# Mutations in a minibinder against a DUF2487 domain-containing protein

The target was a DUF2487 domain-containing protein from Bacillaceae.

Target sequence: MKWTAGDAASYLESADYVDTAVVPLIQADFGTGLKHAAAEGEYALLISEDLERQLKGRVFLMPPVSYLKDAAEDAENTVQQWYINLEKSFSHIFFMTSDPYWKTKEDFANGKVIYLPPVPMEHMDESLKRKMVEDQVSQIMNIFLQFWRGK

Starting binder sequence: GILELLKYVLKVLKEILKDVKANPSSVKKQIKRMIDLYEEVKSKGMSKELYYIVLGLNRSRVKIVKKMNAKQFISFVEFAIVRTEEEIARRQ

Computed backbone of the complex, before any changes:
């Protein structure tokens, strides 16, 4: 399920089966940091979208939560509010990010922040992209399976 | 301690970047230098979380990096340098 009106309508008819929310966390930066921040966000979105595509019967991909690099501390409040609201409808909440700021902020009862070490996609051919995505998604799937089993 | 190890990592990464840019046909050698660095920081007690952040490497990613051409590897090292610089800055 993706954040579209059509998928939302389908979700409302089958909510019991779609129990997992995936939320990309995207850092924005400008000037000398623009390219690096864009590459981080691009990778996190690519992985999140492929994960949804493979798990669309159980996963709802949320719109990304974005924040400015110098305002990451303010974004903690926003992320906490997303978690609180999502917890009302979803049994499992995963935040996907290529920003290492979040790696130490994983204190959610029914959720986890998953760190994705980014690579610049602009130089990768389709074969290498597919292999990186497959590898990353496989590792995330193992994490989801552990949470879905109640570990 | 850990700050000095990070500064060492940054130094080696910058040397790798310089050498592979100067001679792209050496990419296999420079990839090996980065993998050796990865094994070295593991043996010196750097946590899995930290070397995954700064080097972008774990056991499975090593296999993928070995297949990179020079252009792909240069970009991979440039990201590792930025990440390592950020970790050093956070600890100063």
């Amino acid at each position: 399920m993706k954040w579209t009106a059509g998928d939302a309508a389908s979700y409302l008819e089958s909510a019991d089966y779609v129990d997992t929310a995936v939320v990309p966390l995207i850092q924005a930066d400008f000037g000398t940091g623009l390219k690096h921040a864009a590459a981080e966000g691009e990778y996190a979105l690519l992985i999140s979208e492929d994960l949804e595509r493979q798990l669309k019967g159980r996963v709802f991909l949320m719109p990304p939560v974005s924040y400015l690099k110098d305002a990451a501390e303010d974004a903690e409040n926003t992320v906490q509010q997303w978690y609180i609201n999502l917890e009302k409808s979803f049994s499992h909440i995963f935040f996907m990010t290529s920003d290492p700021y979040w790696k130490t902020k994983e204190d959610f009862a029914n959720g986890k922040v998953i760190y994705l070490p980014p690579v610049p996609m602009e130089h990768m051919d389709e074969s290498l992209k597919r292999k990186m995505v497959e590898d990353q998604v496989s590792q995330i799937m193992n994490i989801f399976l552990q949470f879905w089993r109640g570990k | 301690g850990i700050l000095e190890l990070l500064k060492y990592v940054l130094k080696v990464l910058k040397e790798i970047l310089k050498d592979v840019k100067a001679n792209p046909s050496s990419v296999k050698k420079q990839i090996k230098r980065m993998i050796d660095l990865y094994e070295e920081v593991k043996s010196k007690g750097m946590s899995k979380e930290l070397y995954y952040i700064v080097l972008g490497l774990n056991r499975s990613r090593v296999k993928i990096v070995k297949k990179m051409n020079a252009k792909q590897f240069i970009s991979f090292v440039e990201f590792a340098i930025v990440r390592t610089e950020e970790e050093i800055a956070r600890r100063q």

All structures and binding outcomes here were predicted by computation, and none was measured.

1. The first trial made E86N in helix 5 of the starting design, the initial baseline. The binder's E86 had formed a salt bridge with target K69 while lying near the like charge of target E40. What E86N produced was essentially unaltered predicted binding. The asparagine found no lasting partner, and elsewhere binder M68 and K71 came away from target L128 and H123, respectively. Removing the charge probably gave up an attraction and a repulsion of similar worth. E86 was retained.

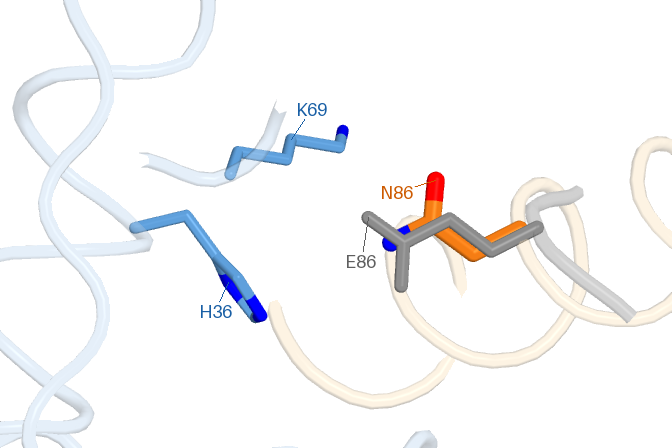
The binder mutation E86N, with the old side chain in gray, the new one in orange, and target H36 and K69 in blue. These views use one predicted model apiece and draw its polar contacts as dashes; the text counts only contacts that most of the models share.

2. R61T shortened an arginine in binder helix 4. R61 had hydrogen-bonded to target Y43, Q136 and the backbone of P117, and had rested against P117 and M132. This variant's modelled binding was weaker than the baseline's, and it was set aside. No reliable bound arrangement emerged, so the threonine's contacts could not be read. A short, branched side chain presumably could not span the distance to the partners of the arginine's guanidinium group.

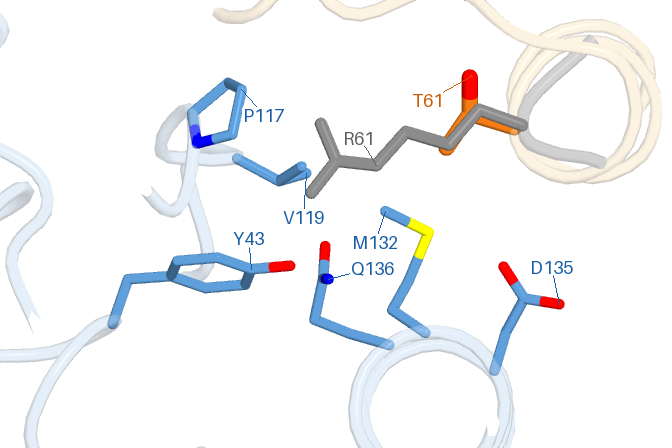
R61T on the binder, with target Y43, P117, V119, M132, D135 and Q136.

3. N58L put a hydrophobic residue in the binder loop between helices 3 and 4, where the asparagine had hydrogen-bonded to target Q139. The prediction for this mutation was greatly weakened binding, and the baseline stood. The variant could not be placed on the target with any certainty. The missing hydrogen bond need not have been the cause: leucine may have been too bulky and greasy for this polar spot, or poorly suited to the turn of the loop.

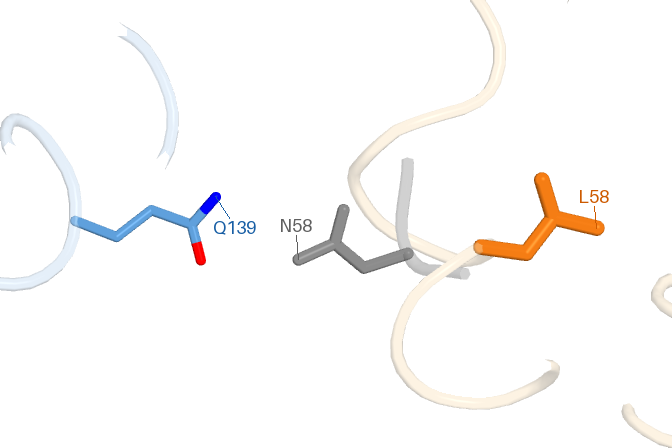
The N58L variant laid onto the baseline's pose, beside target Q139.

4. R61S returned to the binder arginine that reached target Y43, P117, M132 and Q136, this time with serine. Introduced into the baseline, it was a large setback for predicted binding and was not kept. Again the position of the binder was uncertain. As with threonine, a hydroxyl close to the backbone was probably no substitute for a long side chain offering both a surface for packing and hydrogen-bond donors at its tip.

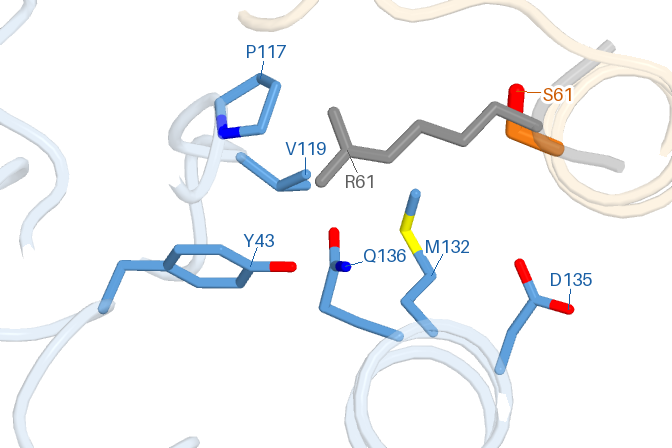
R61S on the binder, among target Y43, P117, V119, M132, D135 and Q136.

5. E49D trimmed a methylene from a glutamate in binder helix 3 that had lain against target K103, close to the negative charge of target E106. The mutation was predicted to enhance binding. In this model D49 had no persistent contact with the target, and binder M68 lost its packing against target L128. The likeliest reading was that the shorter side chain drew its carboxylate away from E106 and eased the repulsion. The E49D variant became the baseline.

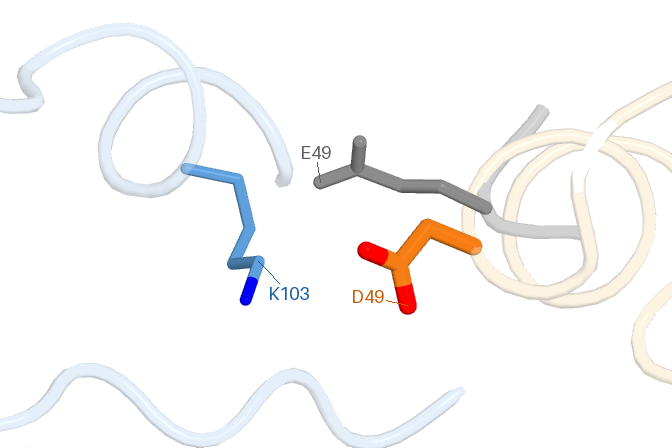
E49D on the binder, beside target K103.

6. N58S placed a small polar residue at the binder loop position whose asparagine hydrogen-bonded to target Q139. What it produced in the model was much the same binding as before, so N58 stayed. The serine made no consistent contact with the target, which suggested that the bond to Q139 was dispensable. The trouble with N58L therefore more probably came from what leucine brought to the loop than from what it removed.

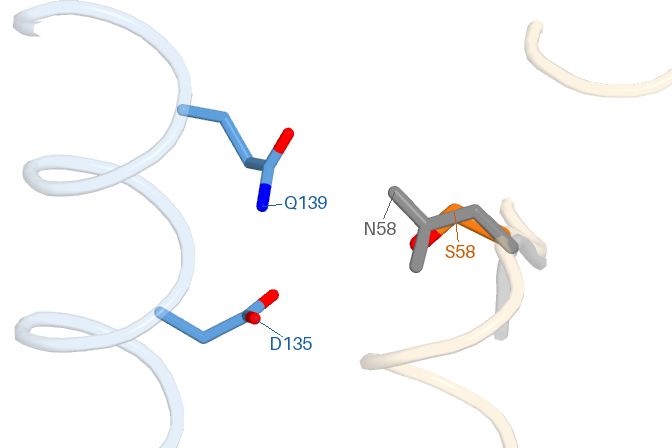
N58S on the binder, with target D135 and Q139.

7. F79R exchanged an aromatic ring in binder helix 5 for a positive charge. The phenylalanine had nestled against target H36, A39, P118 and P120. The variant's computed binding fell below the baseline's, and it was dropped. R79 kept the contact with P120, hydrogen-bonded to the backbone of target V119 and formed a salt bridge with target E122, while binder M68 also reached P120. Those gains apparently did not repay the packing lost on H36, A39 and P118, a largely nonpolar surface better matched to a ring.

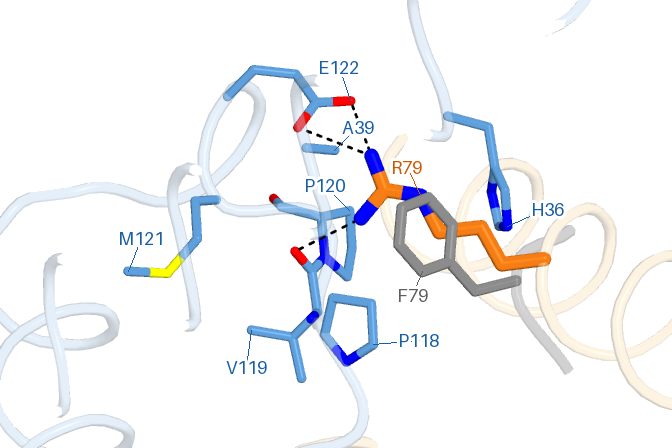
F79R on the binder, with target H36, A39 and the stretch from P118 to E122.

8. F79E tried a negative charge in place of the same binder ring, which bridged target H36 and A39 in a helix and P118 and P120 in a loop. Here the call was weakened predicted binding, and F79 remained. The glutamate hydrogen-bonded to H36 but reproduced none of the packing. With either charge faring poorly, the position seemed to depend on hydrophobic coverage of this patch.

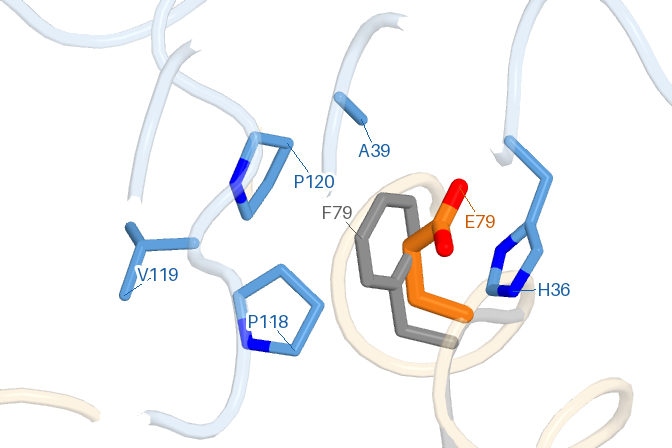
F79E on the binder, with target H36, A39, P118, V119 and P120.

9. R61Q offered a fairly long, neutral, polar side chain in binder helix 4. In the current baseline, R61 lay along target P117 and hydrogen-bonded to its backbone and to target Y43 and Q136. The mutation was a setback for modelled binding and was not carried forward. Q61 bonded to target D135 instead, and hydrogen bonds from binder Y52 to target Q136 and from binder S60 to target Q139 disappeared. Hydrogen-bonding ability alone thus seemed insufficient without the arginine's reach and geometry.

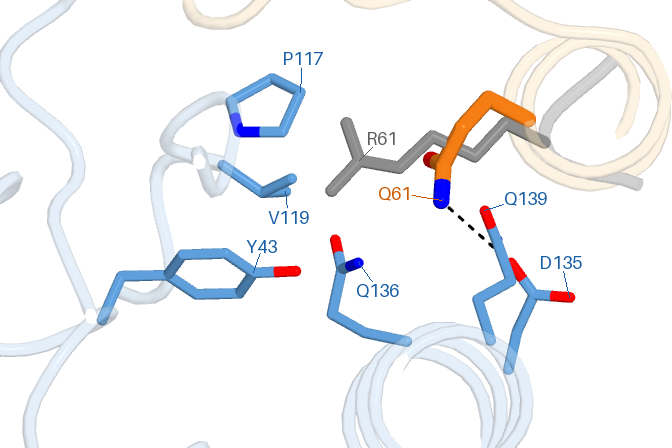
R61Q on the binder, with target Y43, P117, V119, D135, Q136 and Q139.

10. M68E introduced a carboxylate into the binder loop between helices 4 and 5, where the methionine only grazed target M124 and L128. It was predicted to reduce binding sharply, and the baseline was unchanged. There was no trustworthy model of the complex to inspect. One plausible explanation was the cost of stripping water from a charged group beside hydrophobic target residues, a penalty that can arise even where the original side chain made little contact.

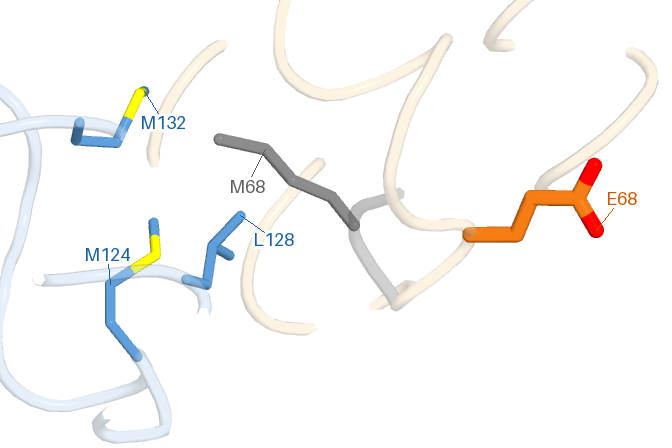
The M68E variant superposed on the baseline's pose, with target M124, L128 and M132.

11. I64L/R83S changed binder helices 4 and 5 together. I64 had sat against target L128, M132 and D135, while R83 had formed a salt bridge with target E40, hydrogen-bonded to the backbone of S98 and touched P100. What the pair produced was tighter predicted binding, and it became the baseline. L64 lay against target K131, M132 and D135, whereas S83 merely brushed target H36. Binder F76 gained contact with target V119 and binder F79 with target E40, although binder Y52 lost its hydrogen bond to target Q136. Leucine may have fitted the target helix better, or removing the arginine may have let helix 5 settle closer. Neither mutation was tried alone, so the credit could not be assigned.

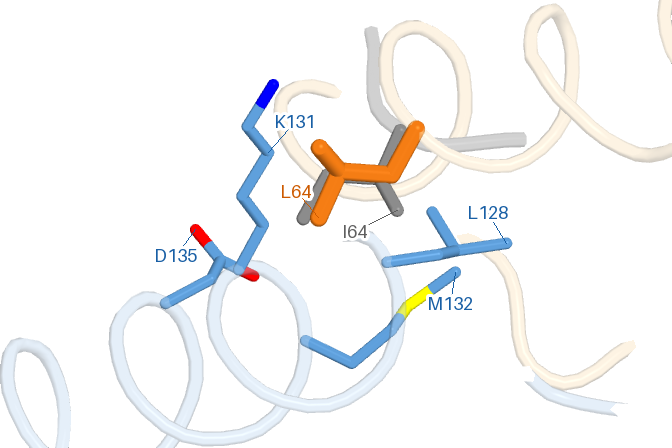
I64L on the binder, with target L128, K131, M132 and D135.

12. Y52E replaced a tyrosine in binder helix 3 that had leaned on target P117 and hydrogen-bonded to target Q139. This variant's predicted binding was far stronger than the baseline's, and it was carried forward. E52 still touched P117 but made no bond to Q139, and binder K67 gained packing against target L128. These modest changes in contacts did not explain so large an effect. Possibly the slimmer side chain allowed the binder to seat more comfortably.

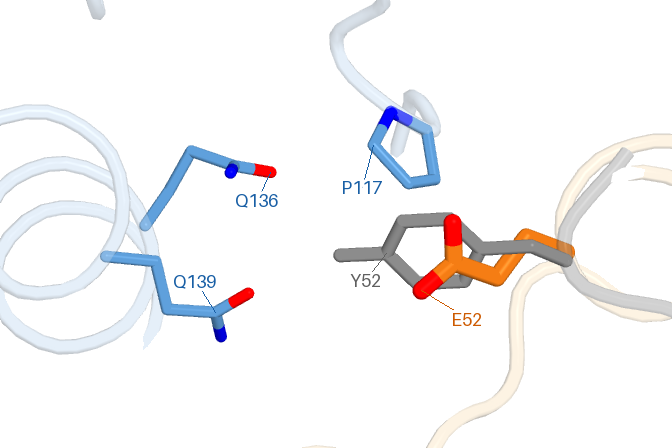
Y52E on the binder, with target P117, Q136 and Q139.

13. L64D put a short acidic residue in binder helix 4, where the leucine had covered target K131, M132 and D135. The computed verdict was weakened binding, so L64 was kept. The aspartate formed a salt bridge with K131 and still touched M132, but it brought its charge close to that of D135. Binder S60 also lost its hydrogen bond to D135. Repulsion and poorer hydrophobic coverage probably outweighed the salt bridge, even though binder K67 no longer sat near the like charge of K131.

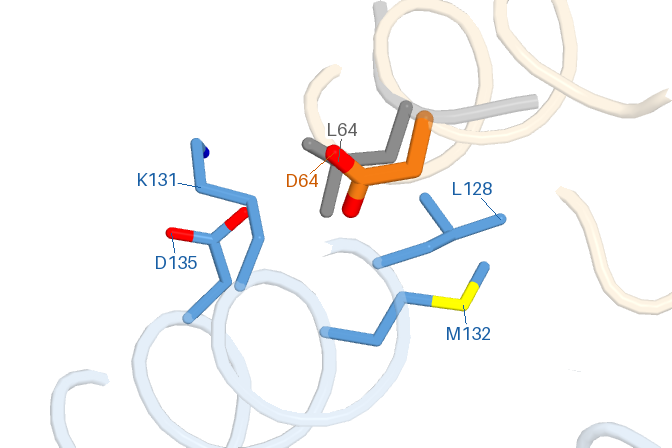
L64D on the binder, with target L128, K131, M132 and D135.

14. Q72K altered a glutamine in binder helix 5 that had fitted against target H123 and M124, hydrogen-bonding to D125 and the backbone of H123. Introduced here, lysine was a major setback for predicted binding and was not adopted. K72 lay along H123, M124 and D125 and made a salt bridge with D125, but the backbone hydrogen bond was gone. Binder M68 replaced K67 against target L128, and binder L64 came off target D135. The amide may have held this target loop in a way that a flexible lysine could not, though the contacts only partly accounted for the size of the loss.

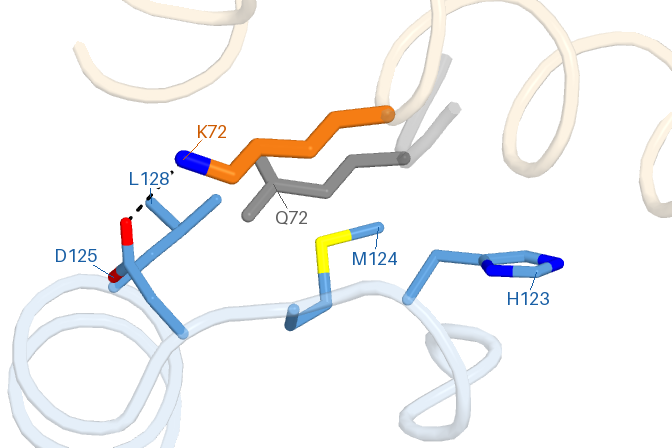
Q72K on the binder, with target H123, M124, D125 and L128.

15. R61W/E87F brought aromatic residues into binder helices 4 and 5. R61 had hydrogen-bonded to target Y43, Q136 and the P117 backbone while packing against V119 and M132, and E87 had scarcely reached target P100. The pair was predicted to reduce binding greatly, and the baseline held. W61 kept only the V119 contact, F87 rested on target P100 and K103, and the binder shifted on the target. Binder S60, L64 and S75 picked up packing, but the contacts of binder E52, I53 and S60 with target P117, P100 and Q139, respectively, were lost. The earlier R61 variants made loss of the arginine a likely contributor, although the effect of E87F was never isolated.

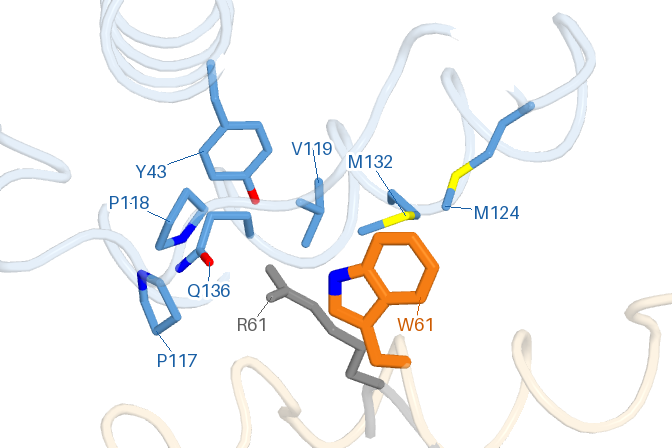
R61W on the binder, with target Y43, P117, P118, V119, M124, M132 and Q136.

The best design of the series was the one from trial 12, carrying E49D/Y52E/I64L/R83S. Its predicted binding ranked far above that of the starting design, and its interface was modelled with confidence.

Final binder sequence: GILELLKYVLKVLKEILKDVKANPSSVKKQIKRMIDLYEEVKSKGMSKDLYEIVLGLNRSRVKLVKKMNAKQFISFVEFAIVSTEEEIARRQ

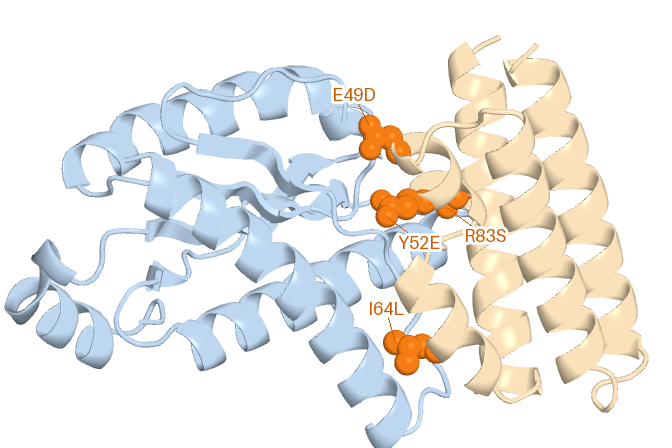
The whole final complex, with the target in pale blue, the binder in pale orange and the side chains that differ from the start as orange spheres.

Taken together, the predictions favored a binder anchored by R61, Q72 and F79. Position 61 called for arginine, long enough to hydrogen-bond to target Y43, Q136 and the P117 backbone. Position 72 preferred glutamine's neutral amide to lysine against the target loop from H123 to D125, and position 79 preferred an aromatic ring over target H36, A39, P118 and P120. Position 64 was best served by an aliphatic side chain on the target helix around M132. Binder I53, against target P100, K103 and Y115, and binder S60, bonded to target D135 and Q139, also contributed contacts but were never varied.

Around these anchors, the models favored smaller side chains: glutamate at binder position 52, aspartate at 49, which formed a salt bridge with target K103 in the final complex, and, in combination with L64, serine at 83, which there hydrogen-bonded to target H36. They disfavored replacing R61, putting leucine in the loop at 58, and placing an acid at 64 or 68 or either charge at 79. A new salt bridge was a poor guide on this target: F79R, L64D and Q72K each made one at the expense of existing packing or hydrogen bonds, and each was predicted to bind more weakly.